The site on this target sets a mixed chemical problem. Small greasy residues and an aromatic ring form much of the surface, which calls for close, water-excluding contact. Around them sit several acidic side chains, with a few basic ones nearby, so a binder must also place charge and hydrogen bonds sensibly. The target is a deazaflavin-dependent oxidoreductase of the nitroreductase family, from Nocardiaceae. The binder is an antibody Fv, a heavy-chain and a light-chain variable domain, numbered sequentially along each chain. Every structure and outcome here is computed by a prediction model; none has been tested at the bench.

Target sequence: MLGPIGAPVILLTTTGRKSGQPRTQPLLYVHDGDTLYVIGSNFGQAHHPAWTGNLLAEPRATVAIAGERIRVRATPVTEEAVKESVFARFVEITGAYAAYRDRTTRDLRIFALTRD

Starting design: VH: QVQLVQSGGEVKKPGASVKVSCKASGYTSDKYRISWVRQAPGQGLEWMGWIIALTRKTNYEQKFQGRVTMTTDTSTGTAYMELRSLTSDDTAVYYCARQDFSTKKRSSNDDMEVWGQGTTVTVSS VL: DIQLTQSPDSLAVSLGERATINCKSSQSVYLSPIGINEFAWYQQKPGQPPKLLIYWASTRASGVPDRFSGSGSGTDFTLTISSLQAEDVAVYYCQQSLLGIATFGGGTKVDIK

Backbone model:
Amino acid sequence: MLGPIGAPVILLTTTGRKSGQPRTQPLLYVHDGDTLYVIGSNFGQAHHPAWTGNLLAEPRATVAIAGERIRVRATPVTEEAVKESVFARFVEITGAYAAYRDRTTRDLRIFALTRD
Amino acid sequence: QVQLVQSGGEVKKPGASVKVSCKASGYTSDKYRISWVRQAPGQGLEWMGWIIALTRKTNYEQKFQGRVTMTTDTSTGTAYMELRSLTSDDTAVYYCARQDFSTKKRSSNDDMEVWGQGTTVTVSS
Amino acid sequence: DIQLTQSPDSLAVSLGERATINCKSSQSVYLSPIGINEFAWYQQKPGQPPKLLIYWASTRASGVPDRFSGSGSGTDFTLTISSLQAEDVAVYYCQQSLLGIATFGGGTKVDIK
Repeated sequence: MLGPIGAPVILLTTTGRKSGQPRTQPLLYVHDGDTLYVIGSNFGQAHHPAWTGNLLAEPRATVAIAGERIRVRATPVTEEAVKESVFARFVEITGAYAAYRDRTTRDLRIFALTRD
Repeated sequence: QVQLVQSGGEVKKPGASVKVSCKASGYTSDKYRISWVRQAPGQGLEWMGWIIALTRKTNYEQKFQGRVTMTTDTSTGTAYMELRSLTSDDTAVYYCARQDFSTKKRSSNDDMEVWGQGTTVTVSS
Repeated sequence: DIQLTQSPDSLAVSLGERATINCKSSQSVYLSPIGINEFAWYQQKPGQPPKLLIYWASTRASGVPDRFSGSGSGTDFTLTISSLQAEDVAVYYCQQSLLGIATFGGGTKVDIK
């Protein structure tokens, strides 16, 4: 799903933690080789996005990108240097992520998505 | 709170280049973006581009592509903007602006965006 | 190629009265995957750098008095100063920053009548 300027978007389908049902949302992404990264930000929300909790409980997911469906495994990014480097790539897409710090009391969740 | 101090005013001849510096006082991190904005006498603000220190990625406004180079020296906390092939239309005050970013939560009320004092560049024959 | 058109070019308002500045974008500046407008308002006083007032169309920057408010979405945006103070005499600029490319409006000079 791309806007008029061509924002990099995937559709991520996770398994609902409580329901067990598939949950799909559009997300901005960045890539490094074959690895995709997504960031759990709901700008102004008090809690982490539900899909991040879903991935922590069941790391297998499906990505729709460029007309292709791919099975992936999600790994939380925990190394601080890697986490900040990936975040800078999101700031390259939009400066809105730079303002995020002022609106949250929690650390951001970032996931690496690799082909399963 | 970071403060930005820019290099002093310069007078240049057409065809020359200018390199303006923008130094952050105190804190030195590479997790920031520097934007450059200029303002000709009596005119509005004109965005020139930005650089992200950590990734060294630049994005230049189309008008300046090929004439501008933006760089950073993260060891000194200094950003630079070099504009080449100057004409009288480049006479302006040049500003740098800095946004810090992090994935960590934040409890301070630091300004989201900090601006330098401006550098006047005059291009005359 | 996003163009911003501010209106009016200048505005004179009595102390304590409401000032309203409009800005229209040639394209929507709403980034749907994250649900924000990449749109800001700046204040600039003579001899000073610009100061960020409003980001994401309606969020006040730290330290900005609540008499300043931003509204609008997509293409049509408004800055309102609910009760103009002497220190609010300045030129005001709108700015869009969709997908890493920024454009400023032409500015609106606000004076006291």

In the starting model, heavy-chain CDR-H2 and CDR-H3 cover the target helix around Glu84, Phe87, Ala88, Val91 and Glu92. Light-chain CDR-L1 reaches Leu28, Phe43 and Thr94. This design is the first reference. Each variant carries one substitution and is compared with the reference of the moment.

## Heavy-chain leucine 54 to tyrosine

Leu54 sits in CDR-H2, where it packs against target Ala88. The substitution replaces a compact aliphatic side chain with a larger aromatic one carrying a hydroxyl.

Predicted binding is sharply reduced, and the reference stays. The model reaches no trustworthy placement for the variant, so there are no new contacts to read. A likely reason is size: tyrosine may be too bulky beside Ala88.

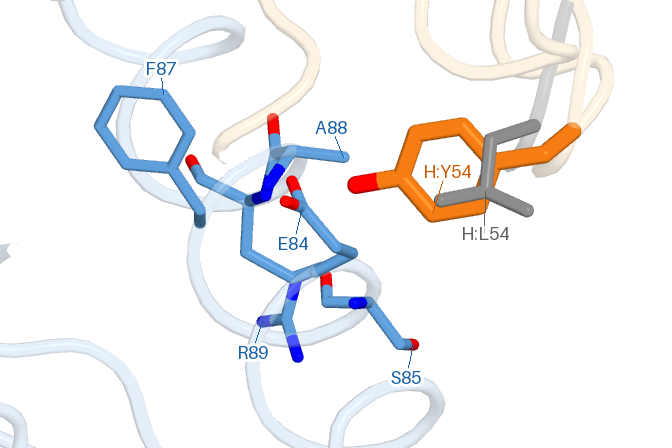
Heavy-chain leucine 54 (gray) to tyrosine (orange), laid onto the earlier design's pose near target Glu84, Ala88 and Arg89 (blue). Only one of the repeated predictions is pictured each time, with dashes for its possible hydrogen bonds; the discussion ignores those that don't recur across predictions.

## Heavy-chain arginine 33 to methionine

Arg33, in CDR-H1, makes only slight contact with target Val91 and Gly95. Methionine keeps some length but removes the positive charge.

The variant shows a large predicted loss and is not carried forward. Its position on the target is too uncertain to interpret. The slight contacts of Arg33 do not explain so large an effect; losing a positive charge near an acidic surface may contribute.

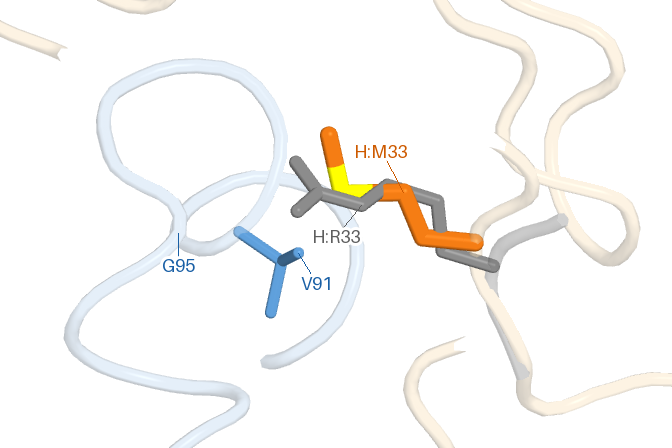
Heavy-chain arginine 33 to methionine, beside target Val91 and Gly95.

## Heavy-chain isoleucine 52 to threonine

Ile52 is a CDR-H2 residue that packs on target Val91 and Glu92. Threonine is also branched, but smaller and more polar.

This substitution is expected to reduce affinity, plainly though not drastically, so the reference is kept. Thr52 still touches Glu92 but no longer Val91. Elsewhere, Arg33 gains a hydrogen bond to the backbone of Val91 and Thr103 gains one to Glu80, while Leu54 loses Ala88 and Lys104 loses its salt bridge with Glu80. The likely cause is weaker greasy contact at Val91.

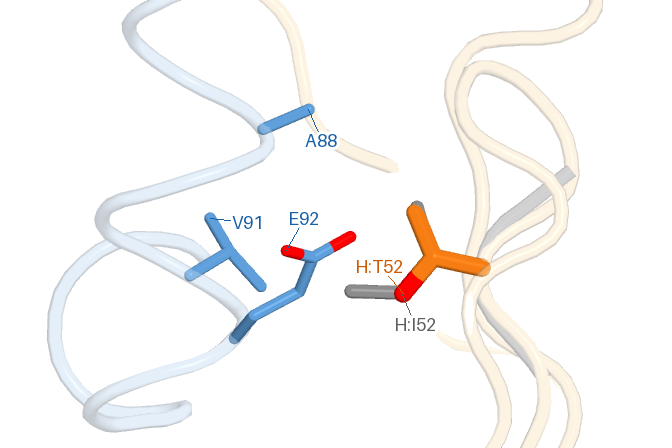
Heavy-chain isoleucine 52 to threonine, with target Ala88, Val91 and Glu92.

## Heavy-chain phenylalanine 101 to leucine

Phe101, in CDR-H3, packs against four target residues: Phe87, Ala88, Val91 and Ala98. Leucine stays hydrophobic but gives up the aromatic ring.

The change is predicted to diminish binding greatly, and the reference does not move. No dependable pose emerges. Leucine is probably too small to replace the broad contact made by the ring.

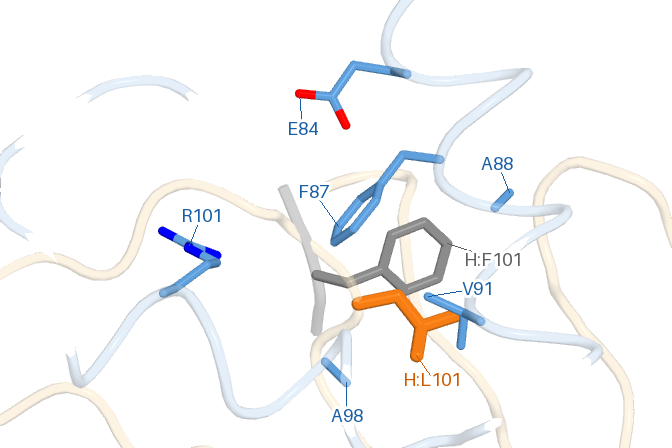
Heavy-chain phenylalanine 101 to leucine, laid onto the earlier design's pose near target Phe87, Ala88, Val91 and Ala98.

## Heavy-chain serine 102 to glutamine

Next along CDR-H3, Ser102 hydrogen-bonds to target Glu84. Glutamine can hydrogen-bond too, but its side chain is considerably longer.

A large predicted loss follows, and the substitution is dropped. With no reliable model of the variant, the fate of the Glu84 bond is unknown. The extra length may not fit where serine does.

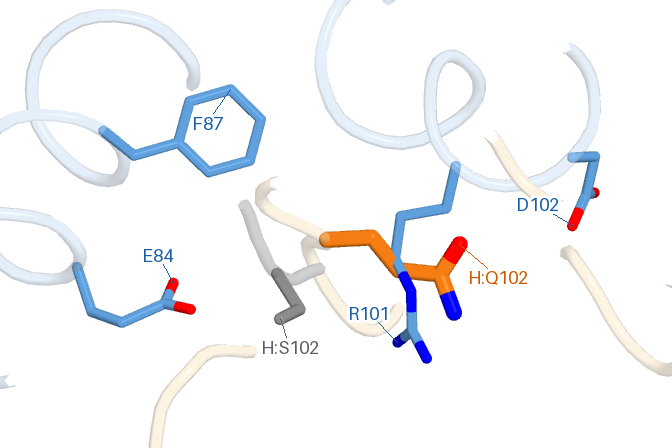
Heavy-chain serine 102 to glutamine, laid onto the earlier design's pose near target Glu84, Phe87, Arg101 and Asp102.

## Light-chain proline 33 to methionine

Pro33 lies in CDR-L1 and packs on target Val9 and Leu28. Methionine is also hydrophobic, but longer and more flexible.

Predicted binding is much reduced, so the reference keeps its proline. The model offers no secure arrangement of the variant at the site. Since greasiness is retained, the longer side chain is the more likely problem.

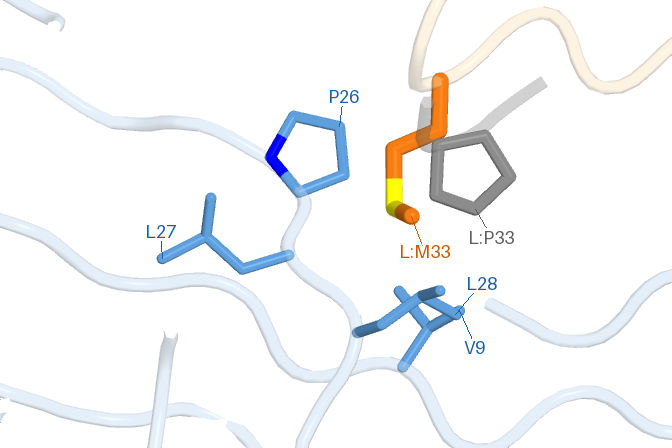
Light-chain proline 33 to methionine, laid onto the earlier design's pose near target Val9, Leu27 and Leu28.

## Heavy-chain arginine 33 to threonine

Position 33 of CDR-H1 comes up again, with Arg33 still only grazing target Val91 and Gly95. Threonine is short, polar and uncharged.

Again the substitution is expected to reduce affinity strongly, and it is not kept. The predicted pose is not one to rely on. Threonine and methionine differ in size and polarity, but both lack arginine's charge, which may therefore matter; the visible contacts do not settle the question.

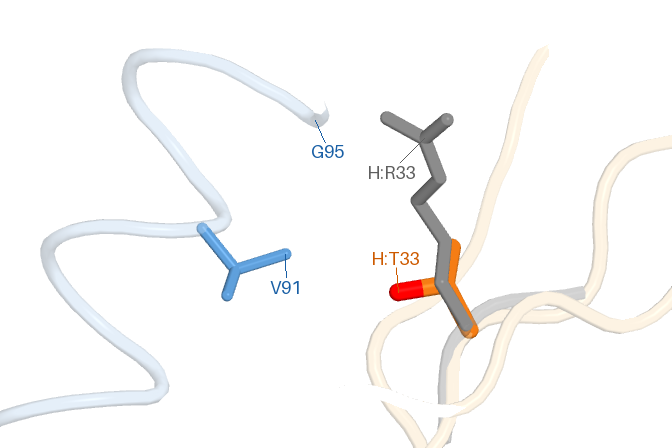
Heavy-chain arginine 33 to threonine, laid onto the earlier design's pose beside target Val91 and Gly95.

## Heavy-chain threonine 55 to aspartate

Thr55, in CDR-H2, both packs on target Glu92 and hydrogen-bonds to it. Aspartate is similar in size but negatively charged.

The result is a steep predicted loss, leaving the reference as it was. The model cannot place this variant with confidence. Repulsion between the new negative charge and Glu92 is the likely reason.

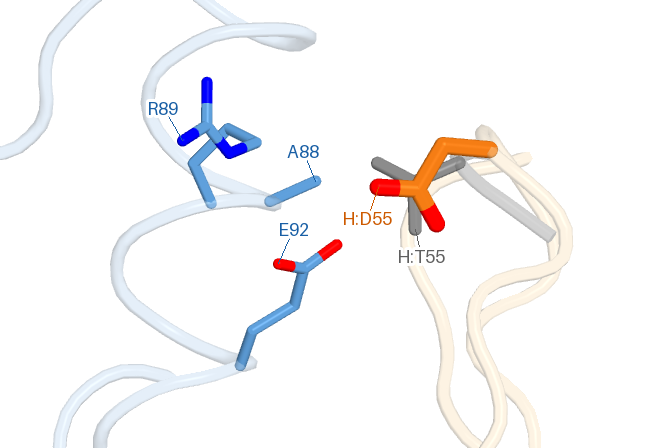
Heavy-chain threonine 55 to aspartate, laid onto the earlier design's pose near target Ala88, Arg89 and Glu92.

## Light-chain glycine 100 to asparagine

Gly100, in CDR-L3, has no side chain to offer and makes only marginal contact with target Ile93. Asparagine adds a short, polar, uncharged group.

Predicted binding is improved, and this variant becomes the new reference. The Asn100 side chain hydrogen-bonds to the backbone of Val91, Glu92 and Gly95 and packs on Thr94. There are costs elsewhere: Ser102 loses its bond to Glu84, and Thr103 loses its packing on Leu108 while gaining a hydrogen bond to Glu80. The new polar contacts probably outweigh these losses.

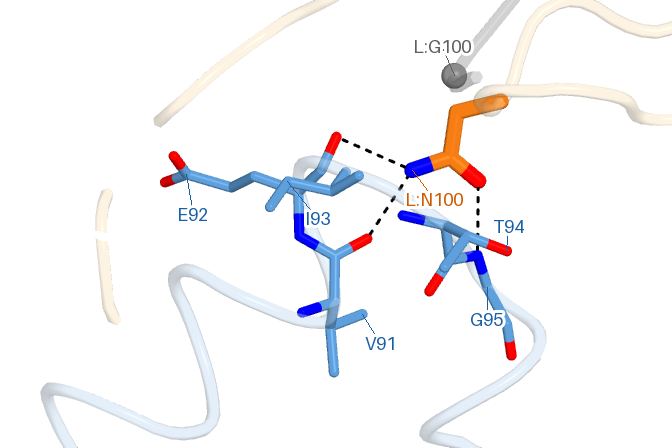
Light-chain glycine 100 to asparagine, with target Val91, Glu92, Ile93, Thr94 and Gly95.

## Heavy-chain isoleucine 52 to alanine

In the new reference, Ile52 of CDR-H2 still packs on target Val91 and Glu92. Alanine is nonpolar but much smaller.

The variant is predicted to diminish binding severely, and the reference stands. Its pose is left unresolved. Alanine probably fills too little space against Val91, even though it adds no polarity.

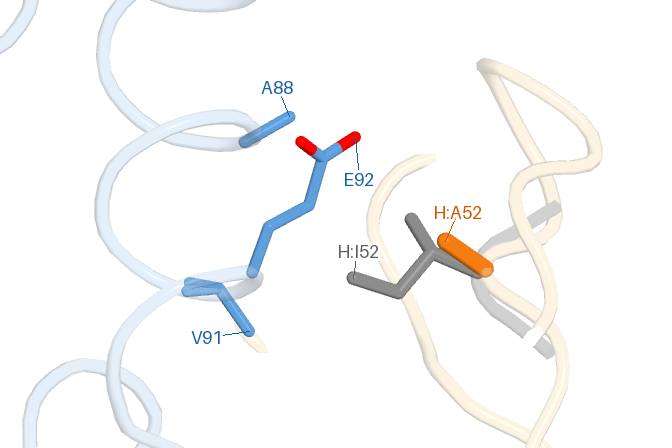
Heavy-chain isoleucine 52 to alanine, laid onto the earlier design's pose near target Ala88, Val91 and Glu92.

## Light-chain proline 33 to arginine

Pro33 of CDR-L1 now packs on target Val9, Leu27 and Leu28. Arginine brings a long side chain and a positive charge.

A large predicted loss results, and proline remains in the reference. No credible placement is available to show where the arginine goes. Like methionine, it is much longer than proline; its charge is also a poor match for these greasy neighbors.

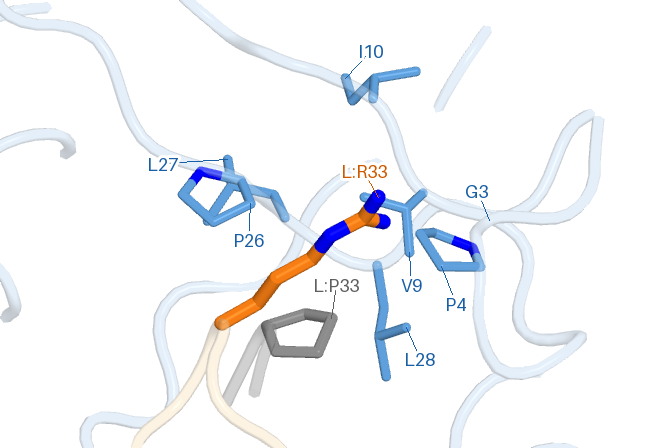
Light-chain proline 33 to arginine, laid onto the earlier design's pose near target Val9, Leu27 and Leu28.

## Light-chain isoleucine 34 to asparagine

Its CDR-L1 neighbor, Ile34, packs on target Leu28 and Phe43. Asparagine exchanges a hydrophobic side chain for a polar one.

The substitution is expected to reduce affinity by a wide margin and is set aside. The model is too unsure of the complex to give usable contacts. Polar asparagine is likely a poor partner for Leu28 and Phe43.

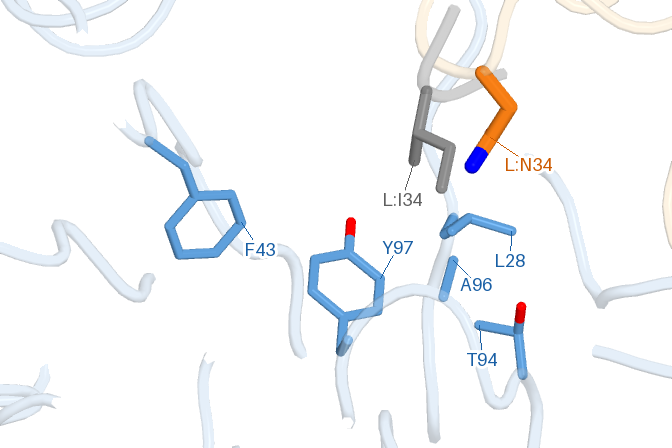
Light-chain isoleucine 34 to asparagine, with target Leu28, Phe43, Thr94, Ala96 and Tyr97.

## Heavy-chain isoleucine 52 to serine

Once more the edit falls on Ile52 in CDR-H2, which packs on target Val91 and Glu92. Serine is small and polar.

Predicted binding is strongly reduced, and isoleucine stays in the reference. Ser52 hydrogen-bonds to Glu92 but loses Val91. The whole pose shifts: Lys57 leaves Glu92, and Phe101 leaves Phe87 and Ala98, while light-chain Ile34 picks up Tyr97. One hydrogen bond probably cannot replace the lost greasy contact.

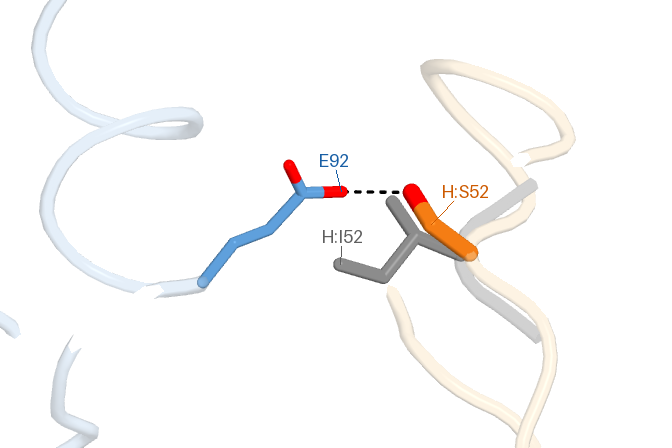
Heavy-chain isoleucine 52 to serine, with the old binder laid onto the new pose near target Glu92.

## Heavy-chain aspartate 100 to glutamate

Asp100, in CDR-H3, just brushes target Ala98. Glutamate keeps the negative charge and extends its reach.

Predicted binding is essentially unchanged, so the reference is retained. Glu100 forms a salt bridge with target Arg101, but Thr103 loses its hydrogen bond to Glu80. The gain and the loss may roughly cancel.

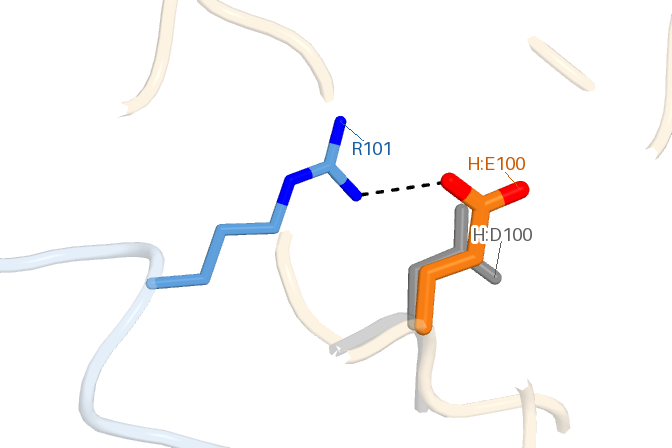
Heavy-chain aspartate 100 to glutamate, near target Arg101.

## Heavy-chain threonine 103 to isoleucine

Thr103, also in CDR-H3, hydrogen-bonds to target Glu80 and packs on Lys83, Glu84 and Phe87. Isoleucine is larger and hydrophobic, with no hydrogen-bonding group in its side chain.

The substitution is predicted to boost binding, and the variant becomes the reference. Ile103 keeps the three packing contacts, adds Leu108, and hydrogen-bonds to Glu84 through its own backbone. The bond to Glu80 is gone, while Ser102 again bonds to Glu84. Better greasy contact with Phe87 and Leu108 is the probable reason.

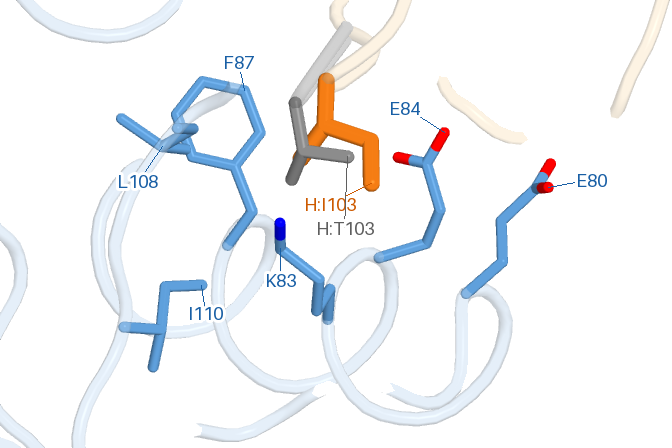
Heavy-chain threonine 103 to isoleucine, with target Glu80, Lys83, Glu84, Phe87 and Leu108.

## The overall best design

The best design is the last reference, which differs from the start by light-chain asparagine 100 and heavy-chain isoleucine 103. It is predicted to bind better than the starting design, and its modelled interface is confident.

Final design: VH: QVQLVQSGGEVKKPGASVKVSCKASGYTSDKYRISWVRQAPGQGLEWMGWIIALTRKTNYEQKFQGRVTMTTDTSTGTAYMELRSLTSDDTAVYYCARQDFSIKKRSSNDDMEVWGQGTTVTVSS VL: DIQLTQSPDSLAVSLGERATINCKSSQSVYLSPIGINEFAWYQQKPGQPPKLLIYWASTRASGVPDRFSGSGSGTDFTLTISSLQAEDVAVYYCQQSLLNIATFGGGTKVDIK

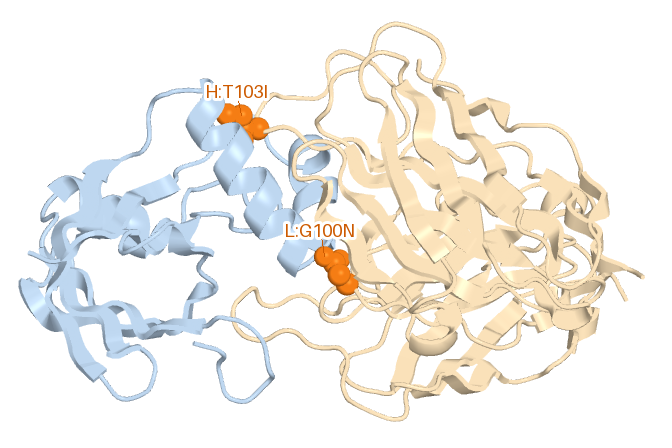
The whole final complex, with the target in pale blue, the binder in pale orange and the side chains that differ from the start as orange spheres.

## What this target wants from a binder

The predictions favor a hydrophobic core on the heavy chain. Position 52 wants isoleucine against Val91: threonine, alanine and serine all lose, whether or not they keep contact with Glu92. Position 101 favors phenylalanine over leucine, and position 54 favors leucine over tyrosine beside Ala88. At position 103, isoleucine is preferred to threonine, next to Phe87 and Leu108.

Around that core, polar groups need the right size and charge. Serine suits position 102 near Glu84 better than the longer glutamine. At position 55, threonine can bond to Glu92, whereas negative aspartate is best avoided. Arginine 33 is worth keeping, although its contacts do not show why. At position 100 of the heavy chain, aspartate and glutamate look interchangeable.

On the light chain, compact proline 33 and hydrophobic isoleucine 34 suit the greasy surface around Leu28; longer side chains at 33 and polar asparagine at 34 are disfavored. Asparagine at light-chain position 100 is favored over glycine, plausibly because it reaches the exposed backbone from Val91 to Gly95. In short, the predictions favor filling the greasy surface closely, bonding to backbone where it is within reach, and keeping negative charge away from Glu92.